Engineer: The starting design is a 63-residue minibinder against the transcription termination/antitermination protein NusG from Salipiger. How does it sit?

Target: MDNLKSWYLCVTATRLISPFPGAEKIRGDFAVAAQLAEMGITAHAPRKIEFKRQGKRRYADAIQTAYLPGYVFAQIPVHRFLDAIHVKGMGRNLMAIAPQEVREHVLPFIDAARAEEAEALRIQARNDHAEMCGFVAGQALEIISGPFMERAVSFRRMIRNAEGWAEIEAEAALFGQSVRVRIDPLDVKRAS

Starting design: MVDEDNLGGPERAALMKRKRQEVQEALVSLARFFISAYEKAGKGKEEYDFFKQALEDVLKEMQ

Here is the predicted structure of the unmutated complex.
């Protein structure tokens, strides 16, 4: 199907809904998008990601809400339309979106929100790793991903950056100098 | 083989900030377009009223 045709803005219930038998109840917009996706229908409830420090937690956790609560963008083929509008939590009001508007406004927003969500989930994983890694000052670490793979650094401390995320402060030898650097905890392991 | 000048820490923090800014810019573009289109159509339908209000709230939060 042409990736610009058959797009709709769908109004959804805002209450919590179980999208599948036995599943926990979730936001109506997320539940509608999940049901459509299970049917093979492209659907997006773009997520707004906030990092908030919860209680006594050392690092901020990713909290997900909807950028547009109660709305889903969906590409619904004409032959699937009746099936799509009958998923649990779908409202009766759908607004067709012209292909030019999808190209210029809808897909750029969806793609940006998905990229933000992917990075936020990675940040959540690095916070979890930082809490469990057990590094001590002076410990030799090896960089395990990215352009500096296999480089050794000396761990100084785990810090919390301005966003509330875990970061390693380490010392590295760069161009014959010992410099302090900041490294993603997911990009290192113990050297030995 | 690999450039030693870039260890990734500050670049990864900046990456998340850029992703957030990209979402904000795209959402503003989407919001301004849909609000204008709704006003030109002269529609007072419930689904458009709710959508317009949600977009206006988003634009206000970005100030």
């Amino acid at each position: 199907m042409d990736n610009l045709k058959s797009w709709y803005l769908c109004v959804t219930a805002t209450r919590l809904i179980s999208p599948f038998p036995g599943a926990e109840k979730i936001r109506g917009d997320f539940a509608v998008a999940a049901q459509l996706a299970e049917m093979g229908i492209t659907a997006h409830a773009p997520r707004k990601i906030e990092f908030k420090r919860q209680g006594k937690r050392r690092y901020a956790d990713a909290i997900q809400t909807a950028y547009l609560p109660g709305y889903v963008f969906a590409q619904i083929p004409v032959h699937r339309f009746l099936d799509a509008i009958h998923v649990k939590g779908m409202g009766r009001n759908l607004m067709a979106i012209a292909p030019q508007e999808v190209r210029e406004h809808v897909l750029p927003f969806i793609d940006a929100a998905r990229a933000e969500e992917a990075e936020a989930l990675r940040i959540q994983a690095r916070n979890d790793h930082a809490e469990m890694c057990g590094f001590v000052a002076g410990q030799a670490l090896e960089i395990i991903s990215g352009p500096f793979m296999e480089r050794a650094v000396s761990f100084r401390r785990m810090i919390r950056n301005a966003e509330g995320w875990a970061e390693i402060e380490a010392e590295a030898a760069l161009f014959g100098q010992s410099v302090r650097v900041r490294i993603d905890p997911l990009d290192v392991k113990r050297a030995s | 083989m690999v450039d030693e000048d870039n260890l990734g820490g500050p670049e990864r923090a900046a990456l998340m900030k850029r992703k957030r800014q990209e979402v904000q810019e795209a959402l503003v573009s989407l919001a301004r377009f849909f609000i204008s289109a709704y006003e030109k159509a002269g529609k007072g339908k419930e689904e458009y009223d709710f959508f317009k209000q949600a977009l206006e709230d988003v634009l206000k939060e970005m100030q």

Analyst: Its first helix lies along the target's helical surface, from Ile123 past Glu116 and Phe109 to His105. Its second helix meets the target's strand residues Leu9, Tyr71 and Met95. The structures, and every verdict on whether binding rises, falls or holds, are computed rather than measured.

Engineer: The first step edits the binder's Leu15 to Phe, Val23 to Ile and Glu47 to Asp. On the target, Leu15 touches Glu119, Glu47 touches Asn93, and Val23 sits among Tyr67, Phe109, Ala112 and Glu116. Is the variant worse at binding?

Analyst: Yes, it is predicted to be far worse, with no reliable placement. Isoleucine may crowd valine's niche, but any of the edits could be responsible.

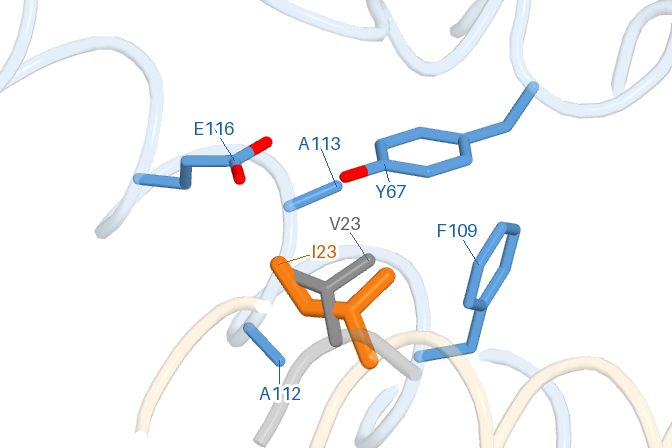
Val23 to Ile near the target's Tyr67, Phe109 and Glu116, with the old side chain gray, the new one orange and target residues blue. Each close-up shows one of several predicted models, with close polar atoms joined by dashes; the text follows the consensus of the predictions, so the two can differ.

Engineer: Judge Asp5 to Lys, Ala26 to Pro and Ser29 to Pro. Asp5 has no regular partner, Ala26 touches the target's Phe109, and Ser29 hydrogen-bonds to its His105. Does binding drop?

Analyst: No, predicted binding holds steady. Lys5 makes a backbone hydrogen bond with the target's Arg122, Pro26 meets its Pro108 and Phe109, and Pro29 rests on its His105. New contacts may offset proline's usual cost in a helix. The start remains the working design.

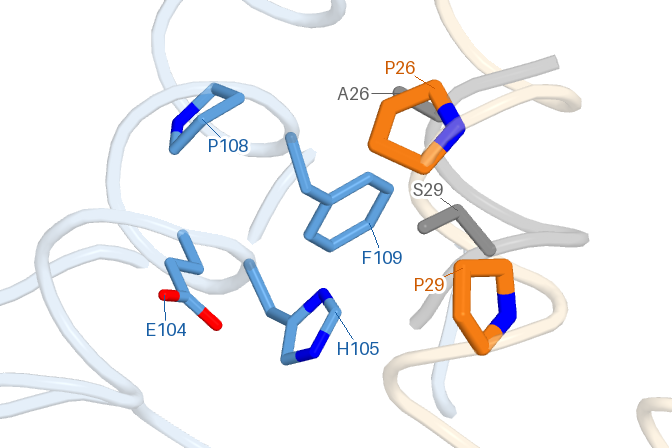
Ala26 to Pro and Ser29 to Pro beside the target's His105, Pro108 and Phe109.

Engineer: Take Arg12 to Ile, Phe33 to Met and Tyr48 to Phe. These touch the target's Arg122, its Glu101 and His105, and its Met95, respectively. Will the binder engage more strongly?

Analyst: No, about as strongly in the prediction. Ile12 removes a like-charge pairing and meets the target's Ile123, Met33 keeps the same partners, and Phe48 reaches further across its strands. The added contacts bring no clear benefit.

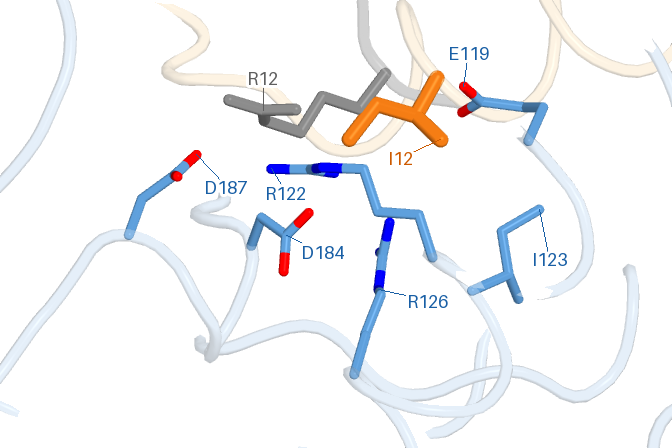
Arg12 to Ile near the target's Arg122 and Ile123.

Engineer: Next come Glu22 to Leu, Leu27 to Arg and Phe33 to Arg. Glu22 grazes the target's Ala112, Leu27 lies against its Phe109, and Phe33 covers its Glu101 and His105. Is this worse?

Analyst: Yes, far worse as modelled, and no dependable pose emerges. Burying a charge at position 27 could be costly, though that edit isn't isolated.

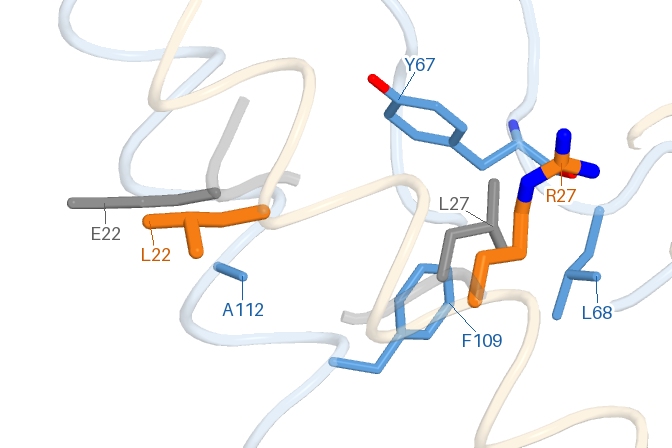
Leu27 to Arg and Glu22 to Leu near the target's Tyr67, Phe109 and Ala112.

Engineer: Judge Val23 to Phe, Ala26 to Lys and Phe33 to Leu. The first two border the target's Phe109, the third its His105. Does binding fall?

Analyst: Yes, it is predicted to fall sharply, again without a trustworthy pose. Two small residues grow at once, which may hold the helices apart.

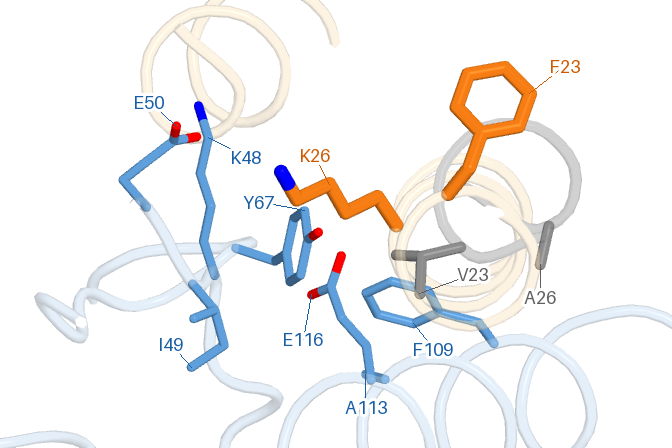
Val23 to Phe and Ala26 to Lys, overlaid on the earlier pose, near the target's Tyr67, Phe109 and Glu116.

Engineer: Now Met16 to Trp, Arg20 to Met and Phe34 to Leu. On the target, Met16 touches Glu116, Glu119, Ala120, Ile123 and Trp165. Arg20 salt-bridges Glu116 and hydrogen-bonds to the Ile49 backbone, while Phe34 touches Met95 and Ile97. Will binding strengthen?

Analyst: Yes, the predicted gain is large, and this becomes the working design. Trp16 keeps methionine's partners and adds the target's Ile49 and Phe51, while Met20 and Leu34 make only glancing contact. The broad ring plausibly fills a hydrophobic hollow better, although the three edits share the credit.

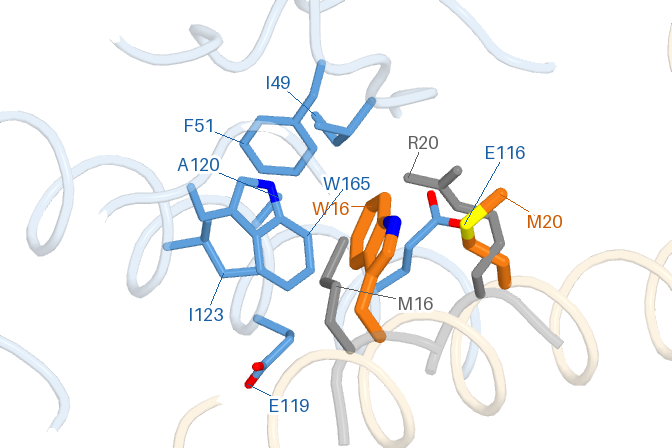
Met16 to Trp and Arg20 to Met among the target's Ile49, Phe51, Glu116 and Trp165.

Engineer: Consider Ala26 to Glu and Phe50 to Leu. Ala26 touches the target's Phe109, and Phe50 now covers its strands around Leu9, Val11 and Met95. Is this worse than the working design?

Analyst: Yes, predicted binding is far worse. Glu26 meets the target's Pro108 and Phe109, while Leu50 loses steady contact. Both a charge against nonpolar rings and the missing aromatic could hurt.

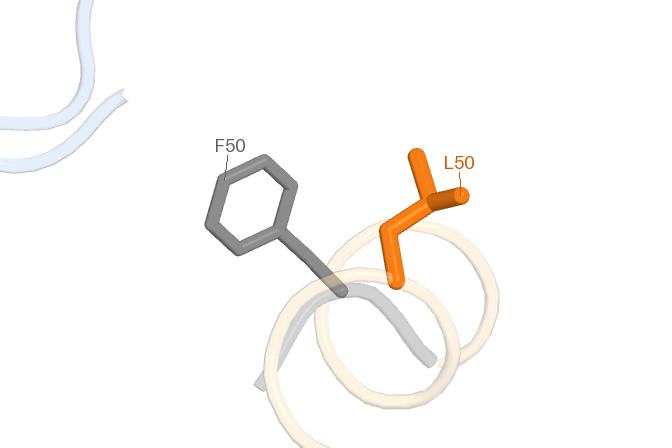
Phe50 to Leu, with the old binder overlaid on the new pose and no target residue near enough to draw.

Engineer: Judge Leu7 to Lys, Trp16 to Thr and Lys19 to Leu. Leu7 brushes the target's Asp187, Trp16 fills the hollow, and Lys19 lies on its Ala115 and Glu116. Does binding drop?

Analyst: Yes, steeply in the prediction, and the binder shifts. Lys7 has no stable partner, Leu19 adds the target's Glu119, and Thr16 retains only its Trp165. Emptying the hollow is a likely contributor.

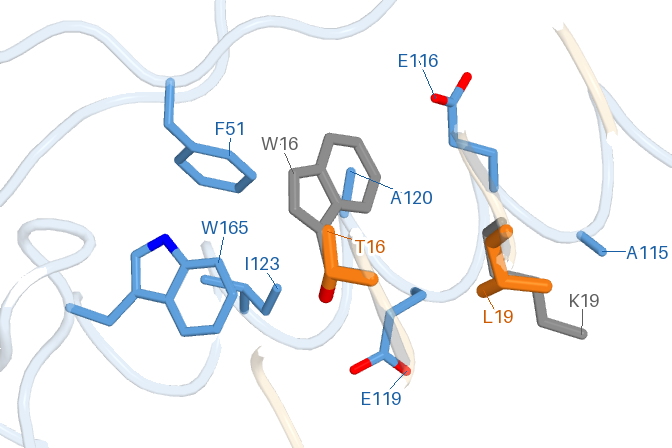
Trp16 to Thr and Lys19 to Leu near the target's Glu116, Glu119 and Trp165.

Engineer: Will Asn6 to Trp, Val23 to Phe and Phe50 to Leu strengthen binding? Asn6 skims the target's Ser145 and Gly146, Val23 touches its Tyr67, Ala112 and Glu116, and Phe50 covers its strands.

Analyst: No, computed binding is much weaker. Trp6 reaches the target's Ile183 and Phe23 adds its Phe109 and Ala113, but Leu50 again disengages. Extra contacts apparently needn't mean a better fit.

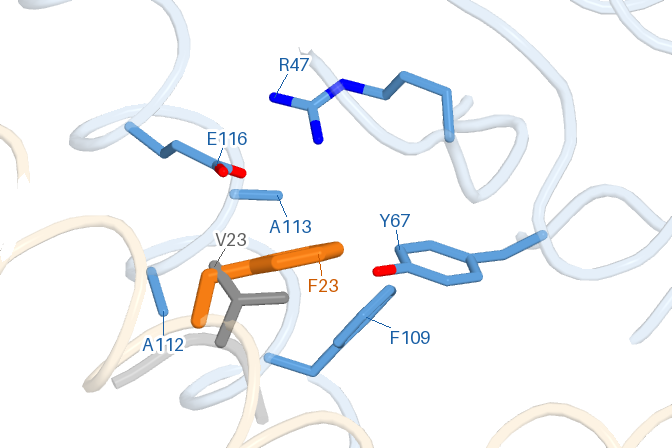
Val23 to Phe among the target's Tyr67, Phe109, Ala113 and Glu116.

Engineer: Next are Leu30 to Ile and Glu46 to Ser. Leu30 touches the target's Phe73 and Phe109, and Glu46 its Met95. Is the variant worse?

Analyst: Yes, it is predicted to be worse. Ile30 adds the target's His105 and Val106, but Ser46 loses contact. Both replacements also favor helices less, which may matter.

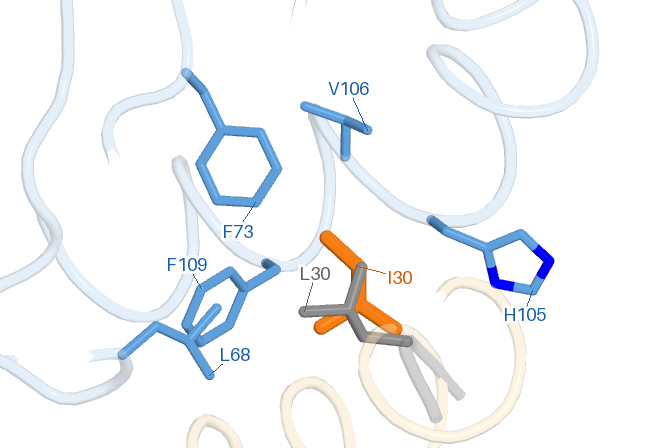
Leu30 to Ile among the target's Phe73, His105, Val106 and Phe109.

Engineer: Judge Asp5 to Ser and Lys19 to His. Asp5 has no steady partner, and Lys19 touches the target's Ala115 and Glu116. Does binding decline?

Analyst: Yes, predicted binding declines. Ser5 stays free, and His19 adds the target's Glu119. A mostly neutral histidine may suit these glutamates less than lysine does.

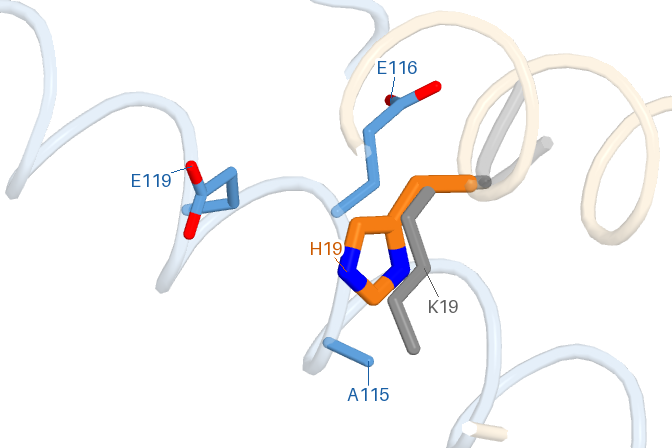
Lys19 to His beside the target's Ala115, Glu116 and Glu119.

Engineer: Take Met20 to Thr, Phe33 to Ser and Glu47 to Lys. On the target, Met20 grazes Glu116, Phe33 covers Ile97, Glu101 and His105, and Glu47 touches Met95. Will the binder hold more tightly?

Analyst: No, about as tightly in a shifted model. Thr20 hydrogen-bonds to the target's Glu116, Ser33 to its Glu101 and His105, and Lys47 skims its Asn93. Polar bonds may compensate for lost packing. The working design stays.

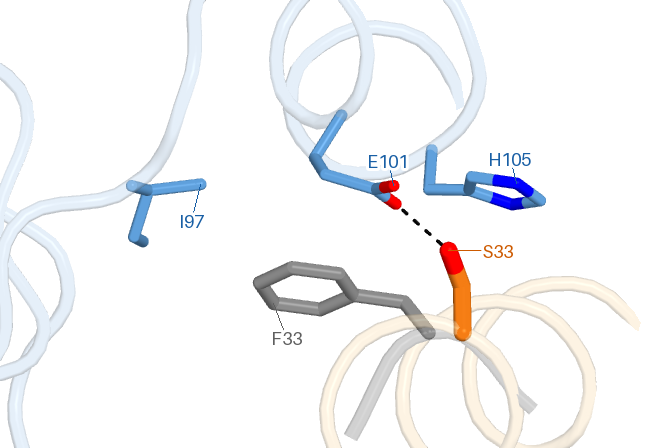
Phe33 to Ser beside the target's Ile97, Glu101 and His105.

Engineer: Now Gln24 to Met and Phe50 to Tyr. Gln24 has no lasting contact, and Phe50 lies on the target's strands. Is this worse?

Analyst: Yes, worse by prediction. Met24 finds no partner. Tyr50 moves to the target's Tyr71 and hydrogen-bonds to its Pro69 backbone. The hydroxyl may favor another seat, without an overall gain.

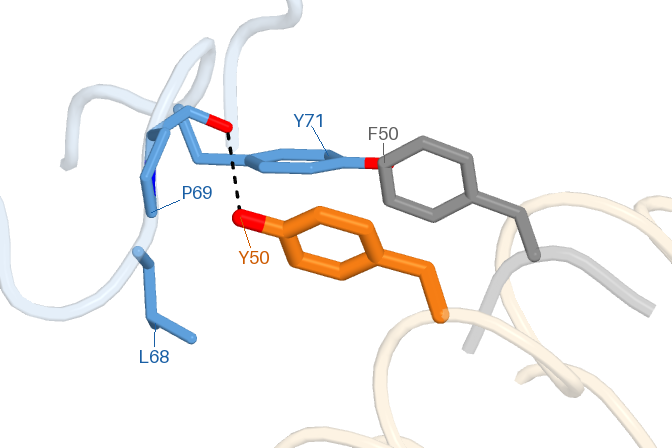
Phe50 to Tyr near the target's Leu68, Pro69 and Tyr71, with the old binder overlaid on the new pose.

Engineer: Judge Ala13 to Thr and Leu34 to Ile. Ala13 brushes the target's Glu163 and Trp165, and Leu34 its Leu9. Does binding drop?

Analyst: Yes, the model has it dropping. Thr13 hydrogen-bonds to the target's Asn161 and meets its Trp165, while Ile34 presses on its Leu9. These contacts don't explain the loss, but two beta-branched residues might strain the helix.

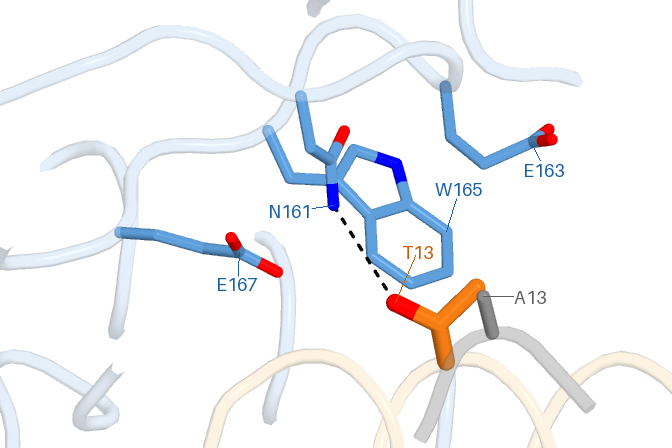
Ala13 to Thr near the target's Asn161, Glu163 and Trp165.

Engineer: Will Pro10 to Ile, Glu46 to Leu and Glu61 to Ser strengthen binding? On the target, Pro10 grazes Glu167, Glu46 touches Met95, and Glu61 meets Tyr67 and salt-bridges Lys48.

Analyst: No, it is expected to be far weaker. The pose moves, and none of the replacements keeps steady contact. Losing the salt bridge may loosen the second helix's end.

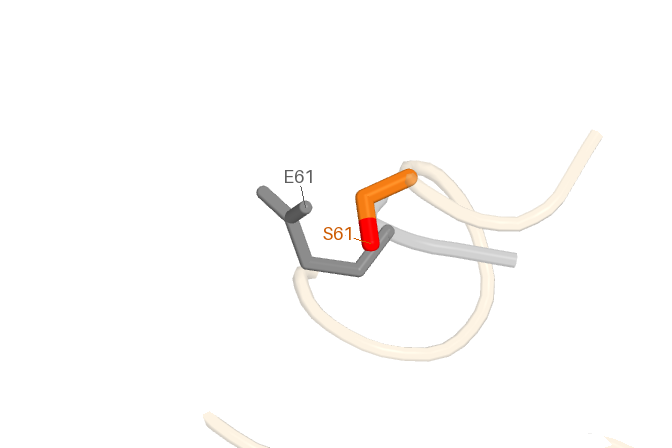
Glu61 to Ser, with the old binder overlaid on the new pose and no target residue within drawing range.

Engineer: Consider Met20 to Ala and Val58 to Leu. Met20 skims the target's Glu116, and Val58 rests on its Leu68. Is this worse?

Analyst: Yes, modelled binding is worse. Ala20 still skims that glutamate, and Leu58 only brushes the target's Tyr67 and Leu68. The longer side chain perhaps fits less neatly.

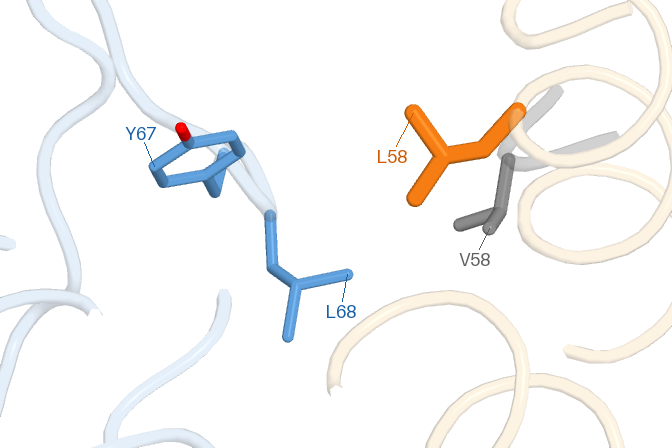
Val58 to Leu near the target's Tyr67 and Leu68, with the old binder overlaid on the new pose.

Engineer: Judge Asn6 to Gln and Ser29 to Ala. Asn6 grazes the target's Ser145 and Gly146, and Ser29 hydrogen-bonds to its His105. Does binding fall?

Analyst: Yes, the predicted fall is large. Gln6 has no regular partner, and Ala29 loses the hydrogen bonding. That may contribute, but proline was tolerated at 29 in another combination, so the cause is uncertain.

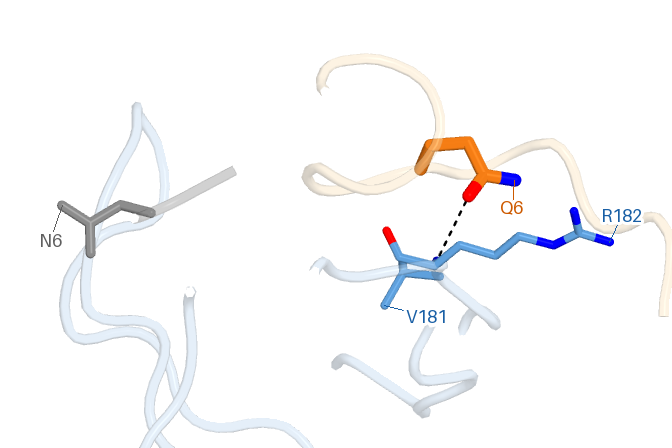
Asn6 to Gln near the target's Val181 and Arg182, with the old binder overlaid on the new pose.

Engineer: Take Ala14 to Glu and Ala31 to Leu. Neither alanine makes steady target contact. Will the binder engage more strongly?

Analyst: Yes, more strongly in the prediction, so both edits are kept. Glu14 stays free, and Leu31 just reaches the target's Leu68. Leucine might steady the helices, but the contacts don't clearly explain the gain.

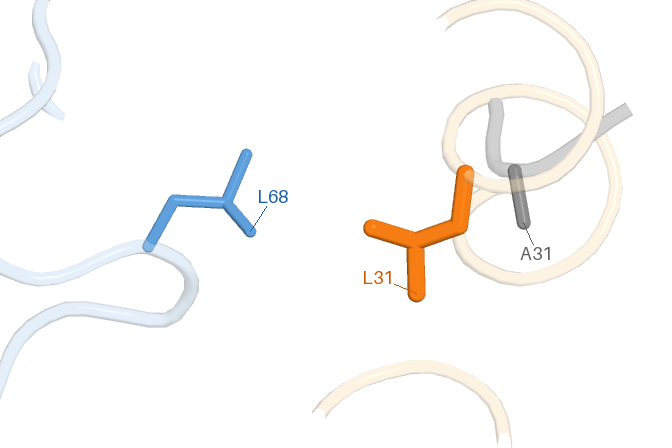
Ala31 to Leu beside the target's Leu68.

Engineer: Which design is best overall?

Analyst: That one, predicted to bind far better than the start, with a confidently modelled interface. It carries Ala14 to Glu, Met16 to Trp, Arg20 to Met, Ala31 to Leu and Phe34 to Leu.

Final design: MVDEDNLGGPERAELWKRKMQEVQEALVSLLRFLISAYEKAGKGKEEYDFFKQALEDVLKEMQ

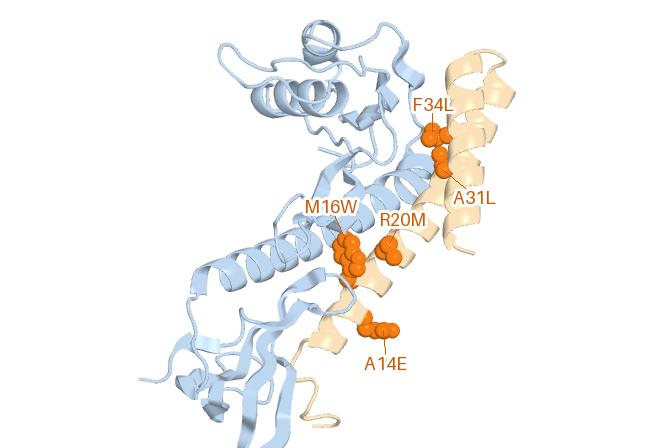
The whole final complex, with the target pale blue, the binder pale orange and changed side chains as orange spheres.

Engineer: What does this target want from a binder?

Analyst: Since edits came in groups, the lessons are inferences. The predictions favor a large aromatic at binder position 16, filling the hollow lined by the target's Ile49, Phe51, Ile123 and Trp165. Around its Phe109, they favor compact residues at binder positions 23 and 26 and leucines at 27 and 30.

They also favor the binder's Lys19 beside the target's Glu116, Ser29 against its His105, Phe50 near its Tyr71, and Glu61 paired with its Lys48. Binder positions 12 and 33 appear more forgiving.

They disfavor shrinking position 16, enlarging 23, placing charges at 26 or 27, and replacing Phe50 with leucine or tyrosine.